Side-chain choices in a minibinder against a bacterial CYTH domain-containing protein

The starting design is a 63-residue minibinder that lays two helices and the loop between them against a bacterial CYTH domain-containing protein. All structures and outcomes described here are computational predictions, not measurements.

Target sequence: MSNIEYEAKIYDVIPADIVAKLARLGAKEIGSYNFRRYVFDTIPATPNRWVRLRSDGQHATLTVKEITAEAIDGTHEWEVEVSDLETTLEILAKIGIKPRGYQENKRQEYNLGGVQVVIDYWPKLKPYIEIEGNSAKEVINTAKLLGYAEDDLTTKNTTELYQDIGIDIEKMLELTFNSVVEDRMFT

Starting design: GYTEEEFKEILDLLFEVYKDEPPEEFLSNASEVLKGFVKANGYPPEYFDEFLEIMKEKYAAKQ

Structure prediction before any mutation:
Amino acid sequence: MSNIEYEAKIYDVIPADIVAKLARLGAKEIGSYNFRRYVFDTIPATPNRWVRLRSDGQHATLTVKEITAEAIDGTHEWEVEVSDLETTLEILAKIGIKPRGYQENKRQEYNLGGVQVVIDYWPKLKPYIEIEGNSAKEVINTAKLLGYAEDDLTTKNTTELYQDIGIDIEKMLELTFNSVVEDRMFT
Amino acid sequence: GYTEEEFKEILDLLFEVYKDEPPEEFLSNASEVLKGFVKANGYPPEYFDEFLEIMKEKYAAKQ
């Protein structure tokens, strides 16, 4: 069965206010996550395929993602859990695969009766929420329940949010809360 | 504690989130959110059925 995901963001929120509203509404707190990821090109590098080594703070995965343009099911993933993120990084390095980027973000996740609401934190960005539901109306009305208008919603992805503040995430060797380092290959 | 007016407004807004779902999904999601709402605001647990009936009446009237 094909499920259509409807999602939108509200940029530049006050996380404490969102947490309080969700708590008062009785939303279920799902979890808090500290994401860390290394991104690698394949050999040879192609724009439609990349490697990701990611941890959510408790589990780590190694993924190859391939986007096939113009296909109805145009995204393929090959993913395994790995027991240790840093050792896996070293294994890849020993066979000649080194990361082109390292990124952090944080997420607080809630469920409001089947509607997912997350608070996302990314280096250099203002905090934002993302609402994902079964219809555009669910997303819009959840935003209203949280005190926002439909005009506050954006469909921009995180890369586009970075572009709005002059950061090209693909040029960043390191994008963490403590350190932002531009890849010298692009300068 | 919500006032009676605040409670009614919140329940109306919660209904607006779920109102266009098919009946089975509406009932499931409304039940889940109302269980959380009752617990979060310290209402006696027996009020869950009362609040759910309000939501179901709104859903039926929409038809």
């Amino acid at each position: 069965m094909s499920n259509i995901e409807y999602e939108a963001k509200i940029y530049d929120v006050i996380p404490a206010d969102i947490v309080a509203k969700l708590a008062r509404l009785g939303a279920k707190e799902i979890g808090s996550y500290n994401f860390r990821r290394y991104v690698f090109d394949t050999i040879p590098a192609t724009p439609n395929r990349w490697v990701r080594l990611r941890s959510d703070g408790q589990h780590a995965t190694l993924t190859v993602k391939e986007i096939t343009a113009e296909a109805i099911d145009g995204t393929h993933e090959w993913e395994v859990e790995v027991s240790d993120l840093e050792t896996t990084l070293e294994i890849l390095a020993k066979i000649g695969i080194k990361p082109r980027g390292y990124q952090e973000n944080k997420r607080q996740e809630y469920n409001l009766g089947g509607v997912q609401v997350v608070i996302d934190y990314w280096p250099k960005l203002k905090p934002y929420i993302e609402i994902e539901g079964n219809s555009a109306k669910e997303v819009i009305n959840t935003a209203k329940l949280l005190g926002y208008a439909e005009d506050d919603l954006t469909t921009k992805n995180t890369t586009e949010l970075y572009q709005d503040i002059g950061i090209d995430i693909e040029k960043m060797l390191e994008l963490t809360f403590n350190s932002v380092v531009e890849d010298r290959m692009f300068t | 504690g919500y006032t009676e007016e605040e409670f009614k407004e919140i329940l109306d807004l919660l209904f607006e989130v779920y109102k266009d779902e098919p009946p089975e999904e509406f009932l499931s999601n409304a039940s889940e959110v109302l269980k959380g709402f009752v617990k979060a605001n310290g209402y006696p647990p027996e009020y869950f059925d009362e609040f759910l009936e309000i939501m179901k009446e709104k859903y039926a009237a929409k038809q």

On the binder's first helix, L13 and V17 rest against target L145 and N141, while Y18 reaches the target loop at L112 and G113. In the connecting loop, binder D20 pairs with target K137, and binder E21 lies beside target E138. The second helix brings F37 to target L25 and N41 to target R24, which binder Y2 also touches. This design is the current lead until a variant outranks it.

The mutations F37Q and N41E together weaken predicted affinity for the target. In the current lead, F37 covers target L25 and N41 hydrogen bonds to the backbone of target R24, but the variant cannot be placed reliably. A polar amide is probably a poor partner for leucine, although either mutation could be responsible.

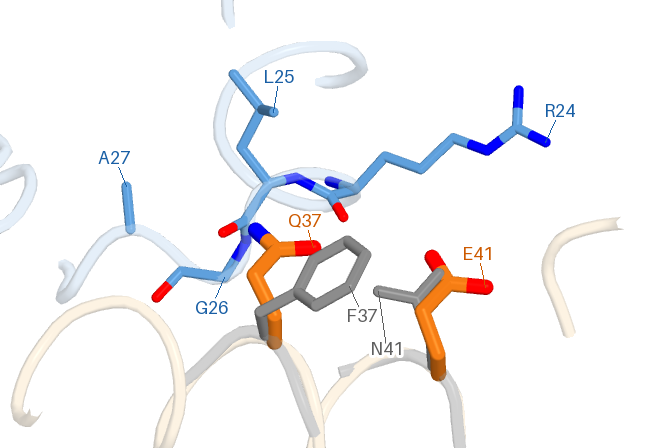
F37Q and N41E are laid onto the earlier design's pose near target R24 and L25, with old side chains gray, new ones orange and target residues blue. These views use one predicted model apiece and draw its polar contacts as dashes; a bond that most other predictions lack is treated as absent in the text.

If L13P and E21F are made, the binder is expected to bind worse. L13 had contacted target L145 and E21 target E138, and now no dependable binding mode emerges. Proline lacks the backbone NH that a helix needs and may distort the first helix, but its effect cannot be separated from that of E21F.

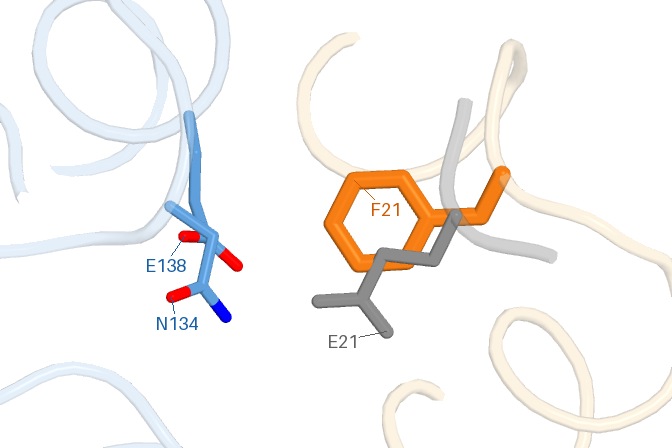
E21F is shown with target N134 and E138.

Set against the current lead, V17I is predicted to be about equivalent. Valine on the first helix touches target N141, and the longer isoleucine also reaches E138 and L145. Binder I10 and L13 gain packing too, but binder K19 comes close to target K137, and repulsion between the lysines may offset the gains. V17 stays.

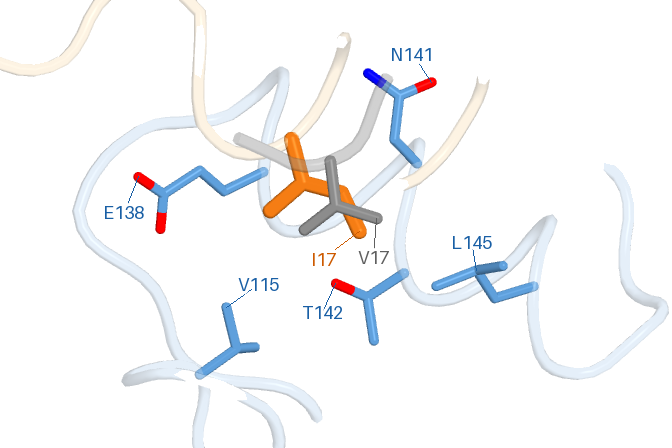
V17I is shown among target E138, N141 and L145.

With Y18M, the modelled association improves greatly. Tyrosine lies against target G113 and hydrogen bonds to the backbone of L112 and G113, whereas methionine keeps only the packing on G113. Elsewhere, binder L13 gains contact with target K144, and binder E21 forms a hydrogen bond to target N134. A slender, flexible side chain may let the binder settle against this loop more comfortably than a ring does. This variant becomes the current lead.

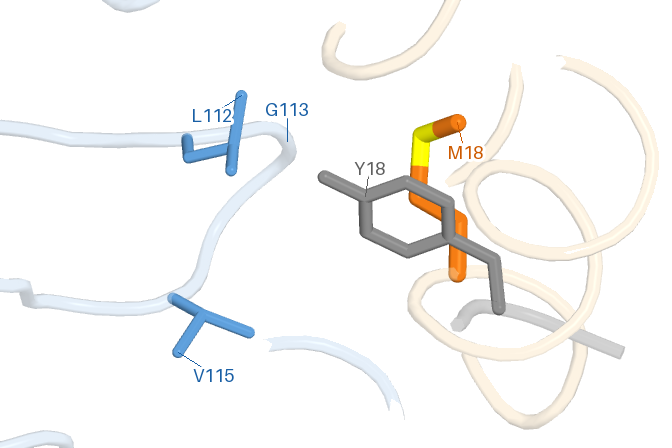
Y18M is shown beside target L112, G113 and V115.

With Y2M and L13I, the binder is predicted to grip the target far worse. Y2, near the binder's N terminus, had leaned on target R24, and L13 had nestled among target N141, K144 and L145. The variant has no trustworthy pose. Isoleucine branches closer to the backbone than leucine and may fit that patch badly, though losing the tyrosine could also matter.

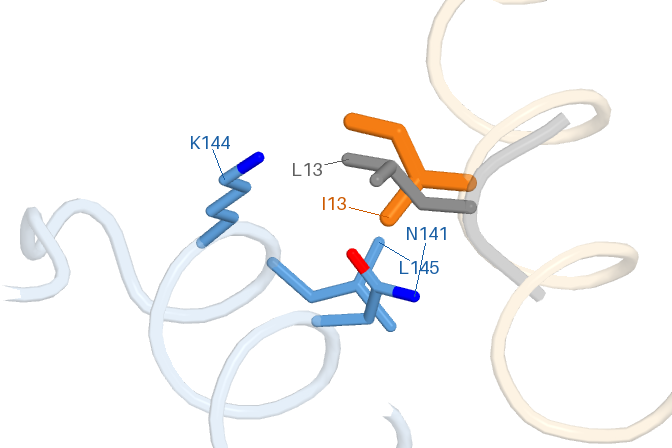
L13I is shown facing target N141, K144 and L145.

The variant with L13I and M18Q is expected to bind far less tightly than the current lead. It alters two contacts of the first helix, with the target helix around L145 and with the target loop at G113, and its placement is uncertain. Both variants containing L13I have fared badly, which casts suspicion on isoleucine without isolating it.

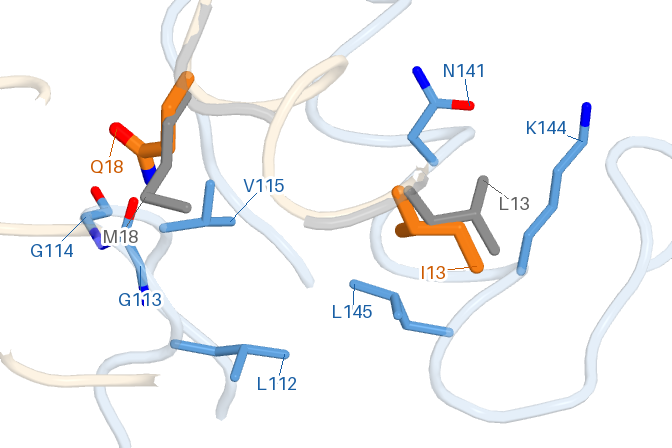
L13I and M18Q are laid onto the earlier design's pose near target G113, N141, K144 and L145.

The mutation M18L sharply weakens predicted affinity. Methionine rests on target G113, while the leucine variant finds no convincing position. Both residues are hydrophobic and similar in size, so shape is the likely difference: a forked side chain may not fit where an unbranched one does.

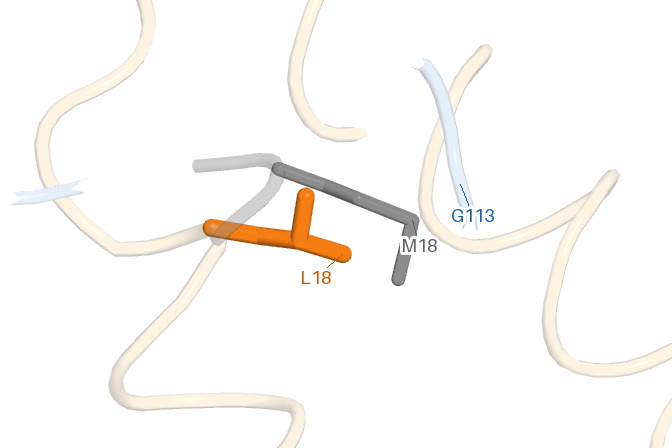
M18L is shown next to target G113.

If L13Q and N41I are made, computed binding is far worse. The first puts a polar group where leucine met target L145, and the second removes the amide that bonded to the backbone of target R24. Either loss is plausible as a cause, and there is no reliable model of the new contacts.

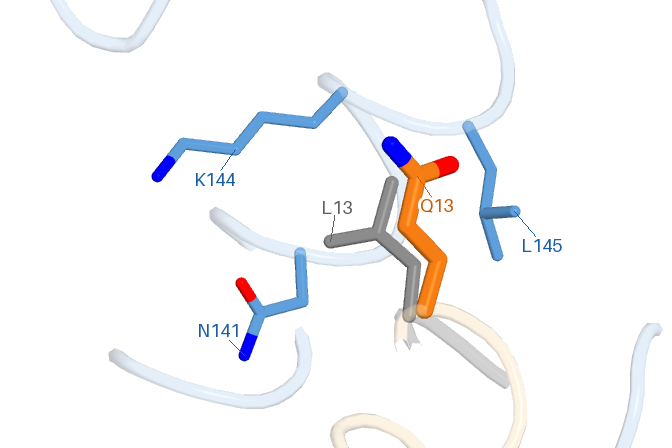
L13Q is laid onto the earlier design's pose beside target N141, K144 and L145.

Compared with the current lead, M18Q alone is predicted to be weaker. Glutamine exchanges methionine's packing on target G113 for a hydrogen bond to that residue's backbone. The bond apparently does not repay the lost packing, but glutamine costs less than leucine did, consistent with a preference for unbranched side chains here.

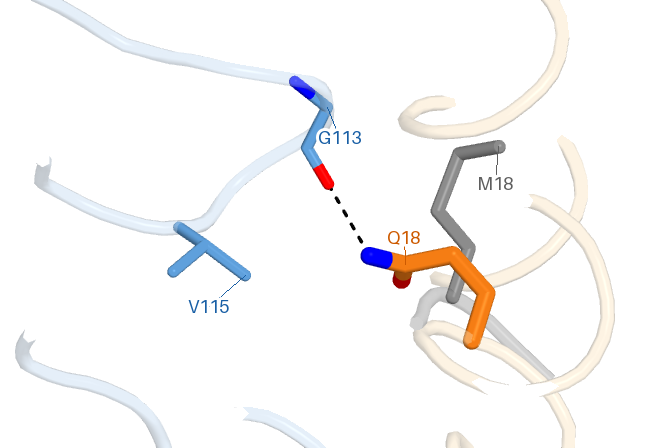
M18Q is shown with target G113 and V115.

With Y2E and V17R, the modelled association deteriorates severely. Y2 had contacted target R24, and V17 had fitted against target V115 and N141. Although the new charges might seem to complement target R24 and E138, no well-defined complex results. Arginine may be too large for the valine's site, or the ring at position 2 may be missed.

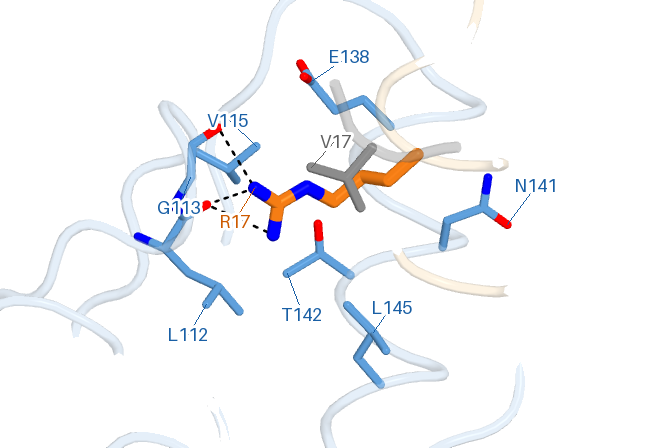
V17R is shown among target V115, E138, N141 and L145.

With M18Q and E21R, the binder is predicted to grip the target far better. Q18 again bonds to the backbone of target G113. In the binder's loop, E21 had hydrogen bonded to target N134 while sitting near the like charge of E138. Arginine instead forms a salt bridge with E138, lies against N134 and hydrogen bonds to the backbone of target G114, although binder I10 loses touch with target L25. Since M18Q alone was unfavorable, the gain belongs to E21R, probably because it turns repulsion into attraction. Both mutations pass into the current lead.

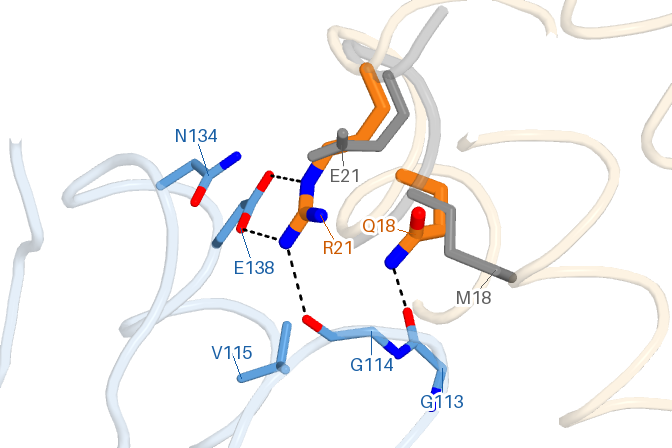
E21R and M18Q are shown with target G113, G114, N134 and E138.

The variant with Y2M and F37Y is expected to bind less tightly than the current lead. Methionine at position 2 makes no lasting contact where tyrosine met target R24, while Y37 still covers target L25. Binder E16 gains contact with target N141, and binder V33 leaves target G113. The lost R24 contact is a reasonable explanation, but the added hydroxyl at 37 may contribute.

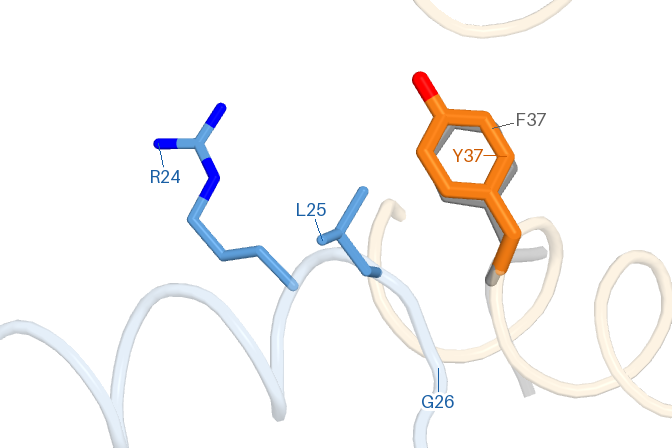
F37Y is shown beside target R24, L25 and G26.

The mutations G1Y and R21H greatly weaken predicted affinity. Binder position 1 only grazes target R24 with either residue. Histidine at 21 touches target N134 and hydrogen bonds to E138, but lacks the salt bridge and the bond to target G114. Being shorter than arginine and mostly neutral, it is the likelier cause, though it is not tested alone.

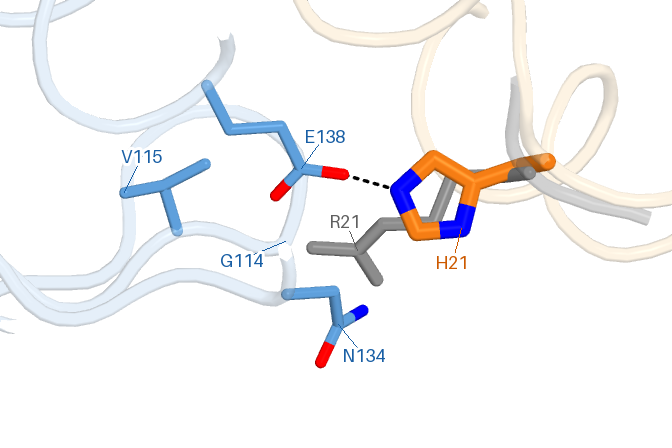
R21H is shown with target G114, N134 and E138.

If F7T and F37M are made, the binder is predicted to bind better. Position 7, on the first helix, has no persistent target contact before or after, and methionine at 37 takes over the packing against target L25. Binder G1 gains a backbone hydrogen bond to target R24, and binder I10 and E16 now touch target L25 and N141, while R21 loses its packing on target N134. This suggests a small resettling of the binder that cannot be assigned to either mutation alone. The variant becomes the current lead.

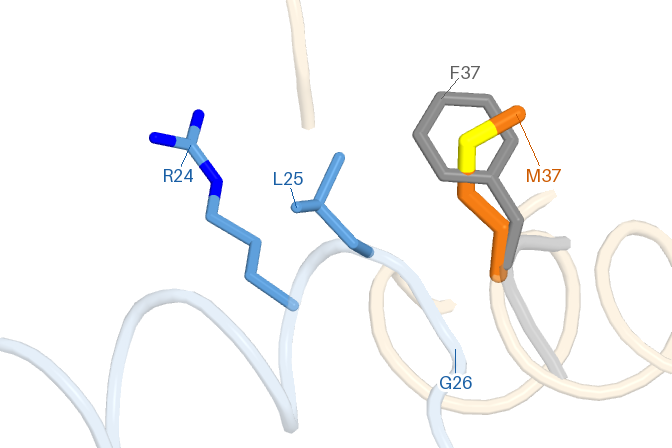
F37M is shown against target R24, L25 and G26.

Relative to the current lead, M37D is computed to be far weaker. Aspartate only skims target R24, L25 and G26, and the contacts of binder G1 with R24 and binder I10 with L25 disappear. A short, charged side chain presumably cannot cover the leucine and is costly to shield from water.

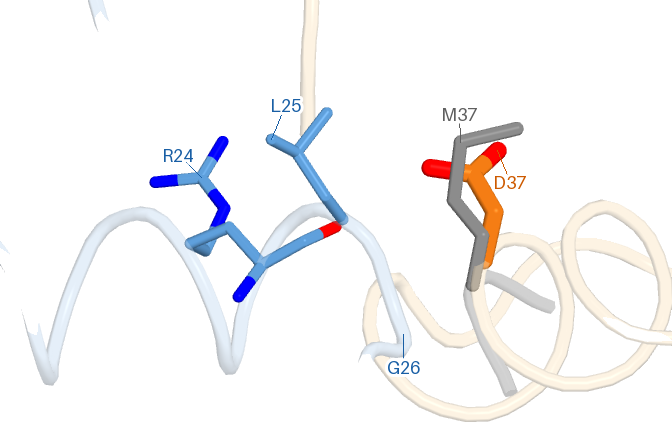
M37D is shown near target R24, L25 and G26.

With Y2W, the modelled association seems to hold. Tyrosine lies against target R24 and hydrogen bonds to its backbone. Tryptophan spans both R24 and L25 but gives up that bond, and the bond from binder G1 is lost too. Broader packing may roughly balance the lost hydrogen bonding, and Y2 is retained.

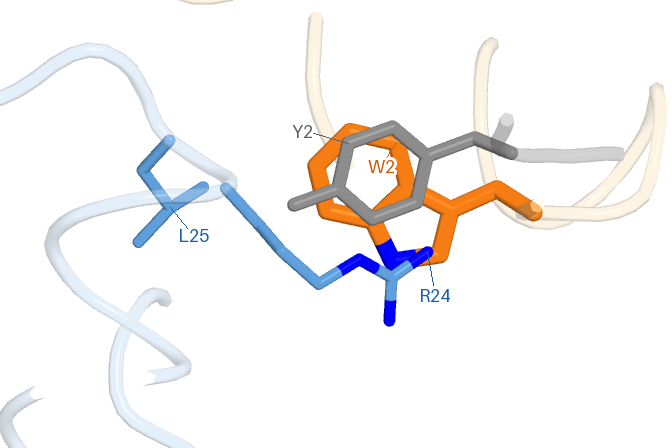
Y2W is shown with target R24 and L25.

With M37R and N41E, the binder is predicted to grip the target far worse. R37 hydrogen bonds to the backbone of target R24, and E41 replaces asparagine's hydrogen bonds to R24 with a salt bridge. However, target L25 loses its packing with both position 37 and binder I10. The new polar contacts apparently cannot make up for this, although each mutation's share is unknown.

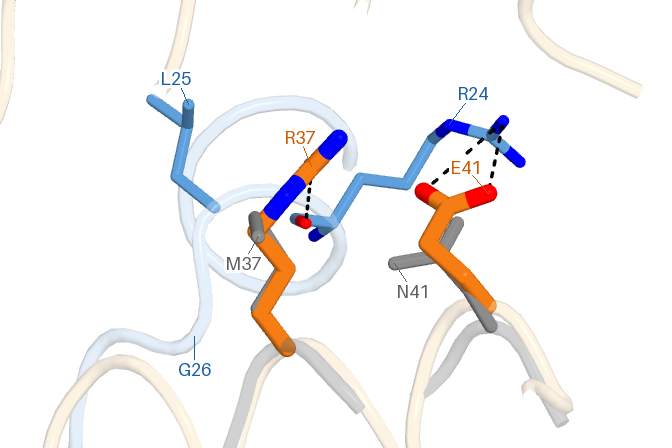
M37R and N41E are shown beside target R24, L25 and G26.

The best design of the series carries F7T, Y18Q, E21R and F37M. It ranks far above the start, and its interface is predicted with confidence.

Its sequence is: GYTEEETKEILDLLFEVQKDRPPEEFLSNASEVLKGMVKANGYPPEYFDEFLEIMKEKYAAKQ

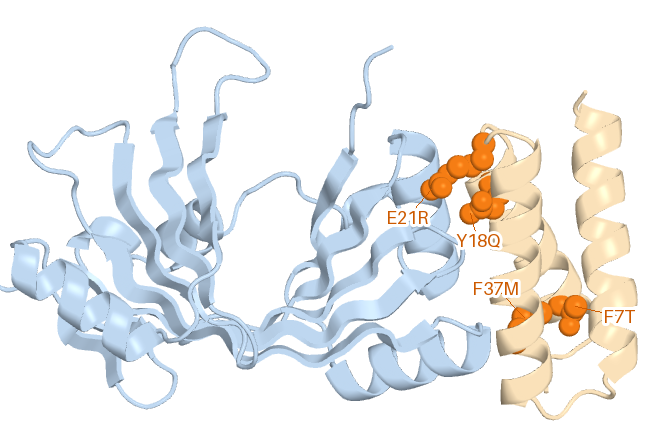
The whole complex is shown with the target pale blue, the binder pale orange and side chains that differ from the start as orange spheres.

Against this target, the predictions favor a long, positive side chain at binder position 21, where arginine reaches both target E138 and the G114 backbone. At position 18 they favor a slender, unbranched residue against target G113. Methionine ranks above tyrosine, leucine and glutamine in direct comparisons, but only glutamine is tested alongside R21. Position 37 is best kept hydrophobic to cover target L25, with methionine or phenylalanine.

Around these sites, the predictions accept tyrosine or tryptophan at binder position 2 beside target R24, and valine or isoleucine at 17 beside target N141. They also support keeping binder L13 against target K144 and L145, and binder N41 bonded to target R24, although that evidence comes only from paired mutations. The clearest things to avoid are a negative charge facing target E138, leucine at binder position 18, and a charged side chain where the binder should cover target L25.